User: The target is a bacterial cyclase: MVRESPFGDSRGSKTKKEINVITLIARHQVADWDKWFAVYEEQRGQLAGMGVTGEAALRSTTDGNDVVVRHEFDSLEAAEEFIKQTENPEMAEALRAGGVDPDTLTMELFHCH

The starting nanobody, numbered sequentially along its chain, is: EVQLQASGGGLVQAGGSLRLSCAASRSIGLFKAMGWYRQAPGKQRELVASIRRFDKTDYPDSVKGRFAISRDNAENTVYLQMNSLKPEDTAVYYCNTEYHPGVEFWGQGTQVTVSS

Structure prediction before any mutation:
């Protein structure tokens, strides 16, 4: 009989995922969903290198130009570092090129329970 | 929560300069806008500088050309460079942030006194 451990090797190695999982909700209007999403698709492969552990692009069912981006992180520190990186001039231009209305952009961080 | 710590005030002679700092306890990339206001005794609080996303700035005519707002995202800090100071600039200076439309946070003030 092979005894299975539900924790395997993890019992001797602790992770912090449950303690500090953070969700960033970014909401904004775009000028044209198809153009915005094409830019998002080009860029989304880089998100893991910026500490994003999960992501989705969400489109409103009632206003097709109302967009929510959900990004997940292993810690508050990772999320805040990501936000700092998005403030650089190259990222600001990418947002404009994607047709994001900067006056509508909001960002909020949530603890995931 | 969001905590804002304003510093850099003091006594300075007319024509002099000061730089105020506003350190935020959170990434300043979270905020739609940050700004500096001032209030002299018996006066209404007034905006003296604001900075929005993509470094869009705004100033009232009373300080335009003399004051400059800037930010350092790595340090979570907003600055107000005040040049050519006048006795009329004497006030308590406050920094604030707008997190969401209609949701603001305010720091404690720092006193600026300009003597002739």
């Amino acid at each position: 009989m092979v005894r299975e451990s539900p924790f395997g090797d993890s019992r001797g190695s602790k992770t912090k995922k449950e303690i500090n999982v953070i969700t960033l909700i970014a909401r904004h209007q775009v000028a044209d969903w198809d153009k915005w999403f094409a830019v998002y698709e080009e860029q989304r492969g880089q998100l893991a290198g910026m500490g994003v552990t999960g992501e989705a692009a969400l489109r409103s069912t009632t206003d097709g130009n109302d967009v929510v981006v959900r990004h997940e992180f292993d810690s508050l520190e990772a999320a805040e570092e990501f936000i700092k990186q998005t403030e650089n001039p190259e990222m600001a231009e990418a947002l404009r090129a994607g047709g994001v209305d900067p006056d509508t952009l909001t960002m909020e961080l949530f603890h995931c329970h | 929560e969001v905590q804002l710590q304003a510093s850099g005030g003091g006594l300075v002679q007319a024509g002099g300069s000061l730089r105020l700092s506003c350190a935020a306890s959170r990434s300043i990339g979270l905020f739609k806008a940050m700004g500096w206001y001032r209030q002299a005794p018996g006066k209404q609080r007034e905006l003296v500088a604001s900075i929005r996303r993509f470094d869009k700035t705004d100033y009232p005519d009373s300080v335009k050309g003399r004051f400059a707002i800037s930010r350092d995202n790595a340090e979570n800090t907003v600055y107000l460079q005040m040049n050519s100071l006048k006795p009329e600039d004497t006030a308590v200076y406050y920094c604030n942030t707008e997190y969401h439309p209609g949701v603001e946070f305010w720091g404690q003030g720092t006193q600026v006194t300009v003597s002739s």

Advisor: Every structure and binding effect discussed here is computed, and none is measured.

User: Before I order the nanobody with glycine 29 to asparagine, does it hurt binding?

Advisor: Yes, predicted binding suffers. Gly29, in CDR1, grazes the target's Ile83, Glu87 and Met107. The variant has no reliable bound structure, but asparagine may be too bulky there.

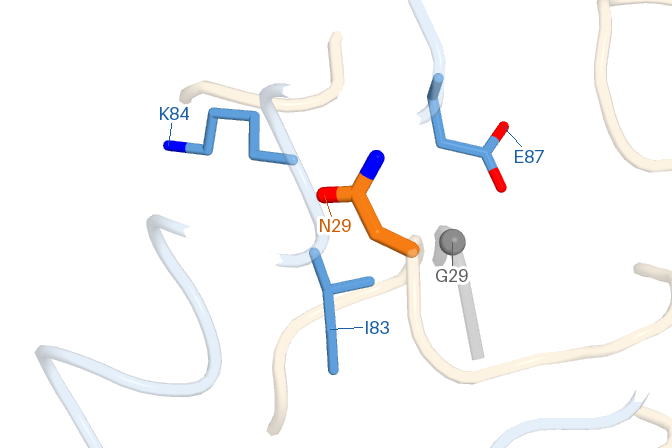
Glycine 29 to asparagine near Ile83, Lys84 and Glu87, with the old side chain gray, the new orange and target residues blue. These views use one predicted model apiece and draw its polar contacts as dashes; the discussion ignores those that don't recur across predictions.

User: Is the tyrosine 99 to glutamate variant a poorer binder than the baseline?

Advisor: Yes, it is predicted to be poorer, and its placement is uncertain. Tyr99, in CDR3, brushes the target's Met107, Glu108 and Leu109, so a negative charge could be repelled by Glu108.

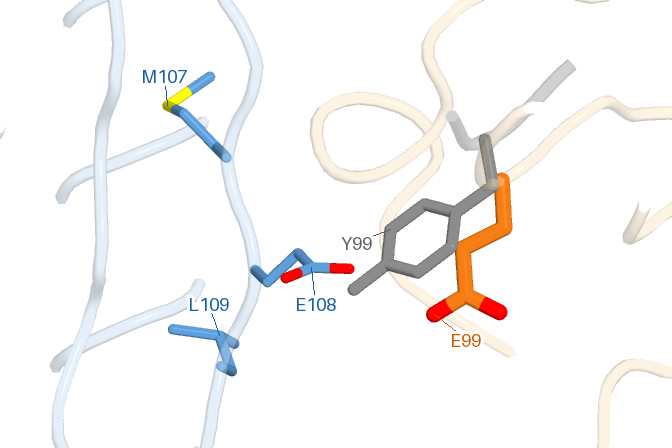
Tyrosine 99 to glutamate near the target's Met107, Glu108 and Leu109.

User: Does phenylalanine 54 to tyrosine improve recognition?

Advisor: No, predicted recognition is about the same, so the baseline stays. Both rings at this CDR2 position rest against the target's Ala92, Leu95 and Pro102. Tyrosine also reaches the target's Arg96, without evident benefit.

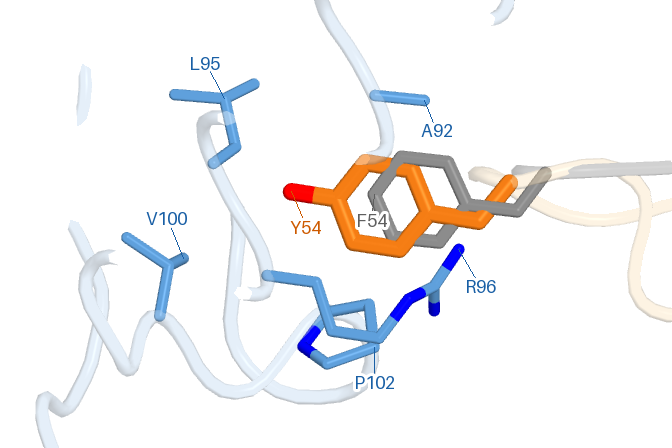
Phenylalanine 54 to tyrosine among the target's Ala92, Leu95, Arg96 and Pro102.

User: Would leucine 30 to phenylalanine hurt the nanobody's grip?

Advisor: Yes, it is expected to weaken it. Leu30, in CDR1, nestles against the target's Ile83 and Leu109. Phenylalanine yields no dependable fit, perhaps because its rigid ring is too large.

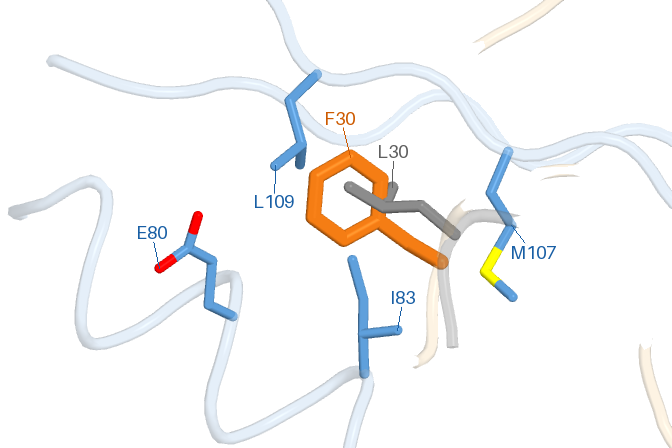
Leucine 30 to phenylalanine near the target's Ile83, Met107 and Leu109.

User: Before ordering phenylalanine 54 to threonine, should I expect a loss?

Advisor: Yes, modelled binding suffers, with no clear docking position. Threonine is probably too short and polar to cover the target's Ala92, Leu95 and Pro102 as a ring does.

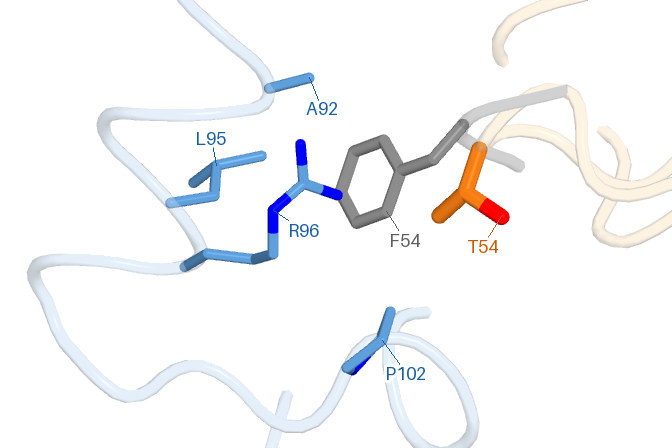
Phenylalanine 54 to threonine, overlaid on the earlier design's pose, near the target's Ala92, Leu95 and Pro102.

User: Does phenylalanine 54 to aspartate make a poorer binder?

Advisor: Yes, the prediction is poorer, and the arrangement is unresolved. Aspartate would put a charge on that same hydrophobic patch, close to the target's acidic Asp103.

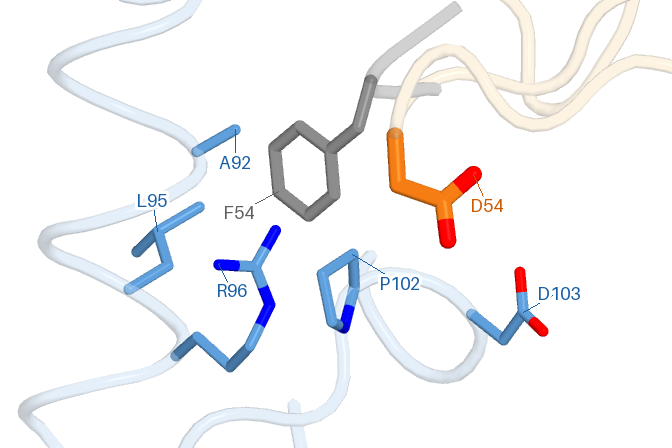
Phenylalanine 54 to aspartate near the target's Leu95, Pro102 and Asp103.

User: Does glycine 29 to leucine, together with phenylalanine 54 to tyrosine, improve recognition?

Advisor: No, predicted recognition worsens, and no convincing complex emerges. The tyrosine is neutral alone, so suspicion falls on leucine crowding the target near Ile83, though it isn't tried separately.

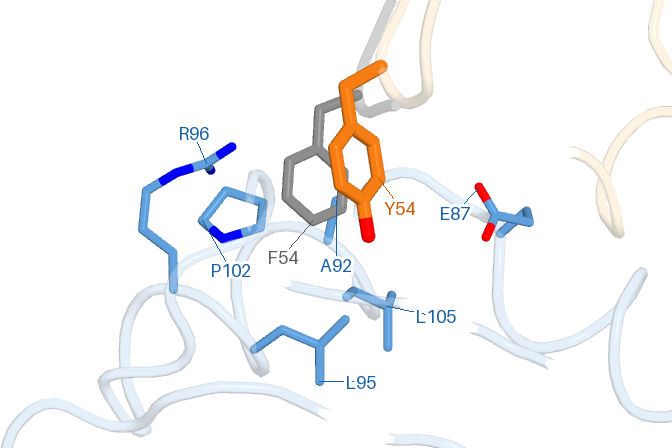
Phenylalanine 54 to tyrosine near the target's Ala92, Leu95, Arg96 and Pro102.

User: Would glycine 29 to alanine loosen the grip?

Advisor: No, predicted binding holds steady, and the baseline keeps glycine. The methyl group meets the target's Ile83 and Lys84. The nanobody's His100 gains packing against the target's Glu108, while its Leu30 loses Ile83. Position 29 seems to accommodate only small residues.

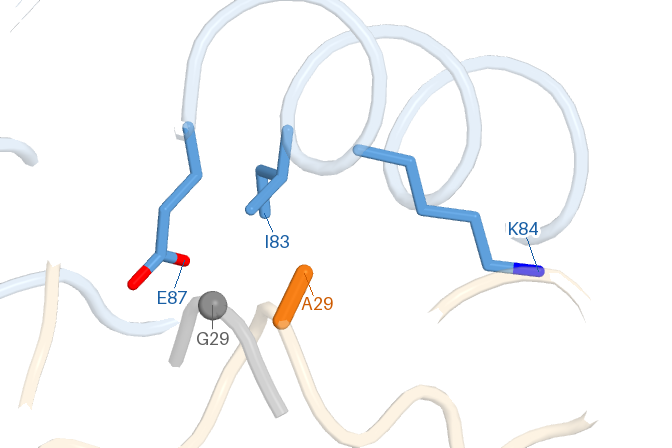
Glycine 29 to alanine beside the target's Ile83, Lys84 and Glu87.

User: Before leucine 30 to arginine goes on my order, does it hurt binding?

Advisor: Yes, computed binding suffers, and the docking is doubtful. A long, charged side chain probably suits the target's greasy Ile83 and Leu109 poorly.

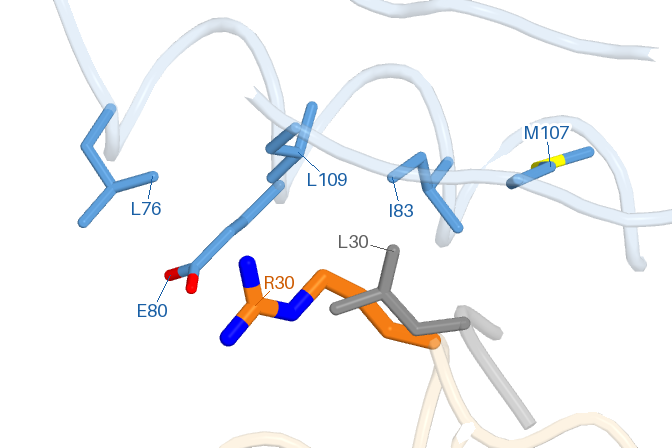
Leucine 30 to arginine near the target's Glu80, Ile83 and Leu109.

User: Is the arginine 52 to threonine variant a poorer binder?

Advisor: Yes, it is predicted to be poorer, without a trustworthy structure. Arg52, in CDR2, only skims the target's Asp103, but losing a positive charge near that acid may still matter.

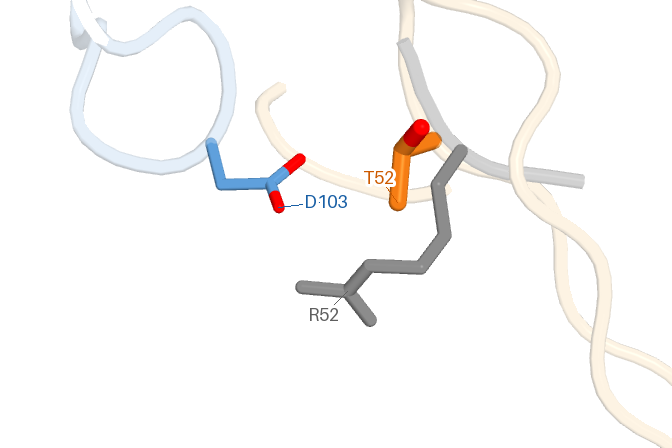
Arginine 52 to threonine near the target's Asp103.

User: Does histidine 100 to proline improve recognition?

Advisor: Yes, predicted recognition improves, and this becomes the baseline. In CDR3, histidine's hydrogen bond to the target's Glu108 gives way to proline packing against the same residue. That exchange doesn't explain the gain, though proline may stiffen the loop favorably.

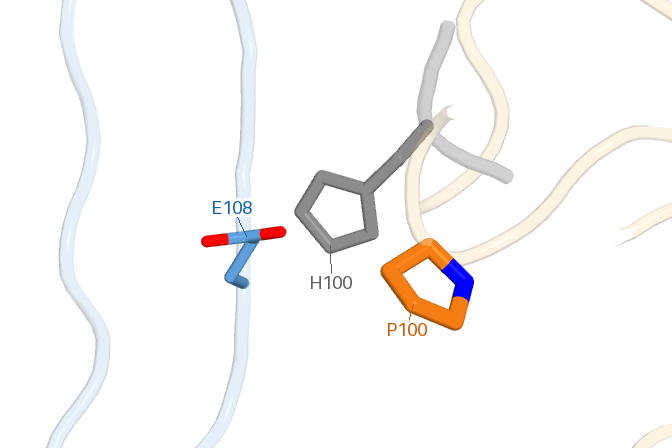
Histidine 100 to proline beside the target's Glu108, with the old binder overlaid on the new pose.

User: Would leucine 30 to phenylalanine with arginine 53 to tyrosine hurt the grip?

Advisor: Yes, predicted binding weakens greatly, leaving no credible complex. In the baseline, Leu30 contacts the target's Ile83 and Leu109, while Arg53, in CDR2, lies against the target's Leu105 and hydrogen-bonds to its backbone. Phenylalanine already hurts alone on the starting design, and tyrosine's share is unknown.

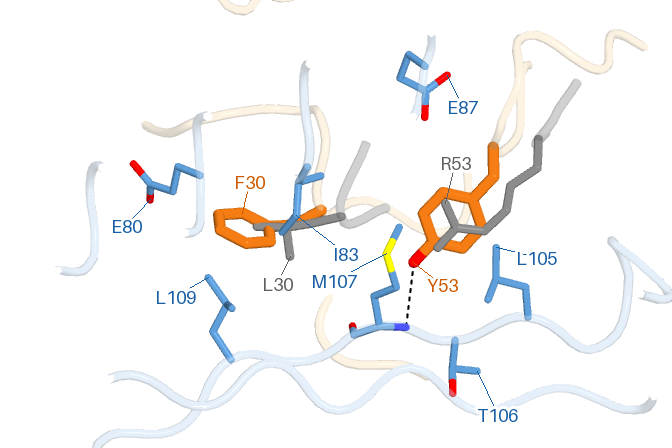
Leucine 30 to phenylalanine and arginine 53 to tyrosine near the target's Ile83, Leu105 and Leu109.

User: If I order arginine 52 to lysine, does binding suffer?

Advisor: No, the prediction is essentially neutral, and arginine stays. In this baseline, Arg52 forms a salt bridge with the target's Asp103, which lysine only grazes. Given the threonine result, positive charge may matter more than the exact pairing.

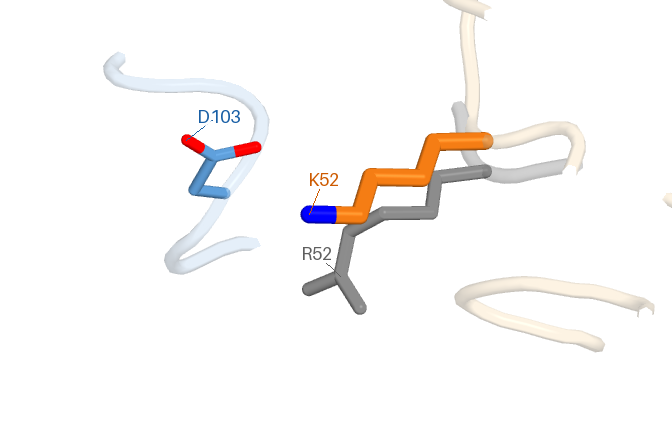
Arginine 52 to lysine near the target's Asp103.

User: Is the proline 101 to alanine variant a poorer binder?

Advisor: Yes, far poorer in the prediction, with no settled placement. Pro101, in CDR3, presses against the target's Glu108. Alanine offers less surface and may let the loop lose its shape.

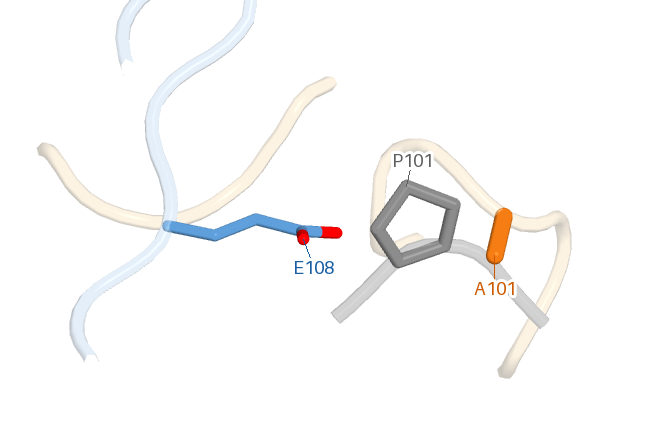
Proline 101 to alanine near the target's Glu108.

User: Does lysine 32 to glutamate with tyrosine 99 to leucine improve recognition?

Advisor: No, predicted recognition worsens sharply, and the binding mode is unclear. Lys32, in CDR1, hydrogen-bonds to the backbone of the target's Asp103. Tyr99 leans on the target's Glu108 and hydrogen-bonds to the backbone of Leu109. Neither new side chain can donate such a bond, and glutamate may repel Asp103, but their effects can't be separated.

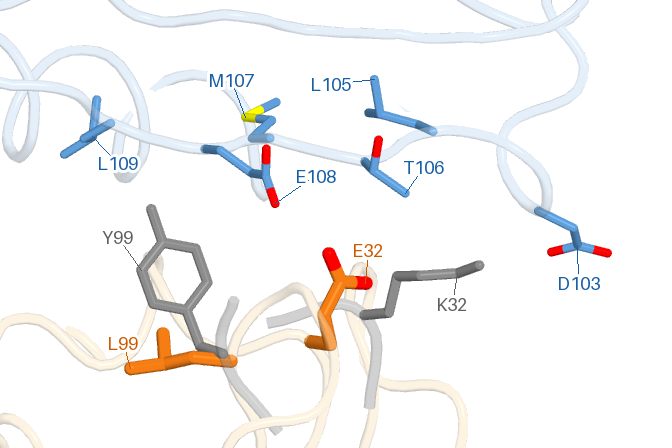
Lysine 32 to glutamate and tyrosine 99 to leucine near the target's Asp103, Glu108 and Leu109.

User: Would isoleucine 28 to threonine weaken the grip?

Advisor: No, modelled binding holds steady, and the mutation isn't kept. Ile28, in CDR1, has no consistent target contact, and threonine just brushes the target's Glu87. The nanobody's Gly29 backbone and Asn73 gain hydrogen bonds to Glu87, while its Arg71 loses a salt bridge there and its Ser27 loses a backbone bond to the target's Glu80. These shifts apparently cancel.

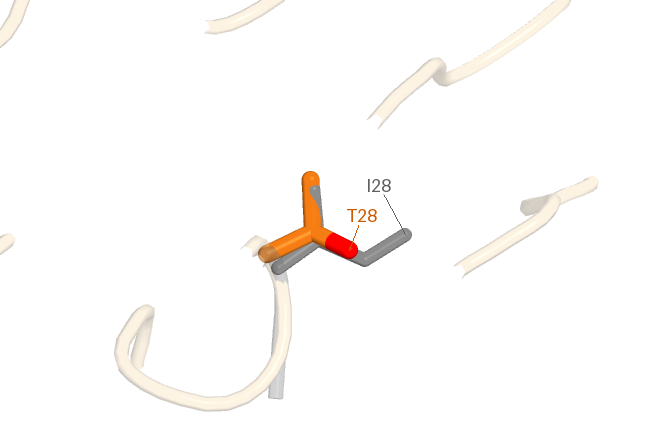
Isoleucine 28 to threonine, with no target residue close enough to draw.

User: Before I order serine 27 to glutamine with proline 100 to lysine, does the pair hurt binding?

Advisor: No, it is predicted to help, and both enter the baseline. Gln27, in CDR1, keeps serine's backbone hydrogen bond and packing with the target's Glu80, and extends to Ile83 and Lys84. Lys100 retains the packing against the target's Glu108 and adds a salt bridge. Either mutation, or both, could be responsible.

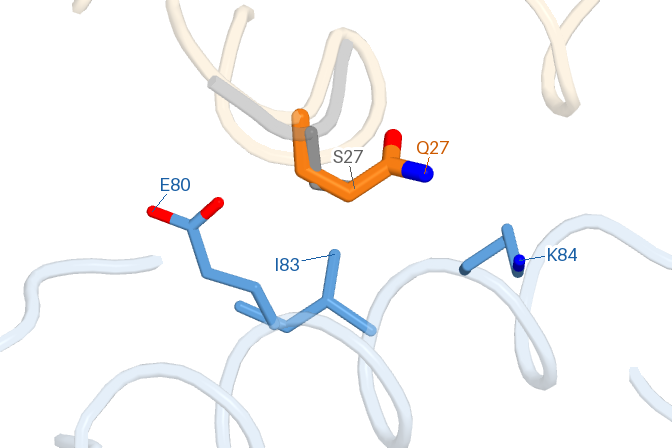
Serine 27 to glutamine beside the target's Glu80, Ile83 and Lys84.

User: Is the leucine 30 to valine variant a poorer binder?

Advisor: Yes, it is computed to be poorer. Leucine now fits against the target's Ile83, Met107 and Leu109, which the shorter valine hardly reaches, probably leaving a gap. The nanobody's Phe54 gains contact with the target's Leu105, while its Asn73 stops packing against Glu87.

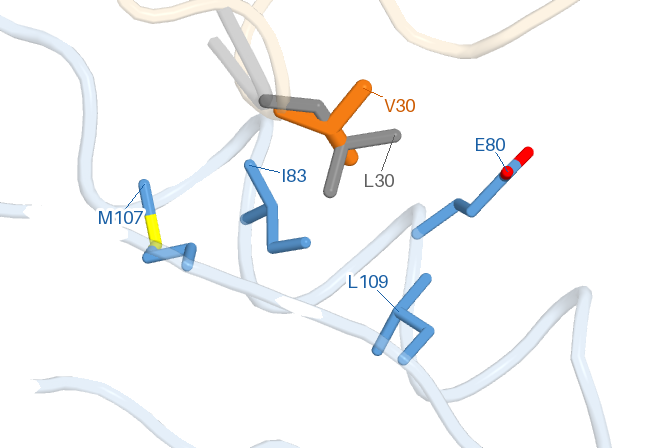
Leucine 30 to valine near the target's Ile83, Met107 and Leu109.

User: Does lysine 56 to arginine improve recognition?

Advisor: Yes, predicted recognition improves, and the baseline takes it. This CDR2 residue keeps its salt bridge with the target's Asp103 and now also lies against Pro102. Arginine's broad, flat tip plausibly adds contact without sacrificing charge.

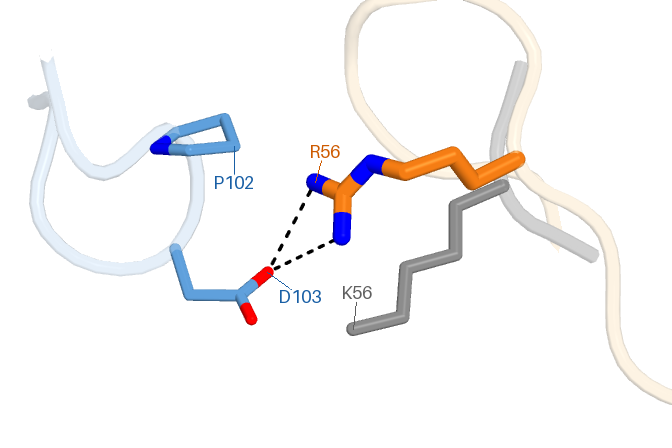
Lysine 56 to arginine beside the target's Pro102 and Asp103.

User: Which design is best overall?

Advisor: The one carrying serine 27 to glutamine, histidine 100 to lysine and lysine 56 to arginine. It is predicted to bind far better than the start, with moderate confidence in the interface.

Its sequence is: EVQLQASGGGLVQAGGSLRLSCAASRQIGLFKAMGWYRQAPGKQRELVASIRRFDRTDYPDSVKGRFAISRDNAENTVYLQMNSLKPEDTAVYYCNTEYKPGVEFWGQGTQVTVSS

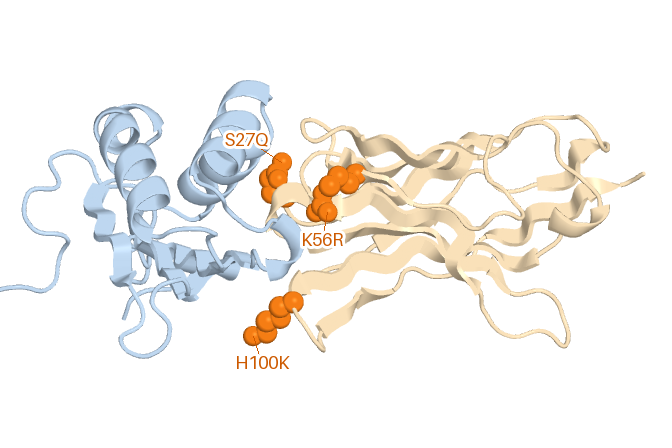
The final complex, with the target pale blue, the nanobody pale orange and side chains that differ from the start as orange spheres.

User: What does this target want from a binder?

Advisor: The predictions favor two hydrophobic anchors: leucine at nanobody position 30, against the target's Ile83, Met107 and Leu109, and phenylalanine or tyrosine at 54, against the target's Ala92, Leu95 and Pro102.

Around these, they favor positive side chains facing the target's acids. The nanobody's Arg26 pairs with Glu80, its Arg53 and framework Arg71 with Glu87, its Arg56 with Asp103, and its Lys100 with Glu108, although several of these pairings aren't tested individually. The best design also keeps the nanobody's Gln27 against the target's Glu80 and Lys84, its Lys32 bonded to the Asp103 backbone, and its Tyr99 against Glu108.

The predictions argue against anything larger than alanine at nanobody position 29, a shorter, bulkier or charged residue at 30, small polar residues at 54, glutamate at 99, and giving up either the positive charge at 52 or the proline at 101.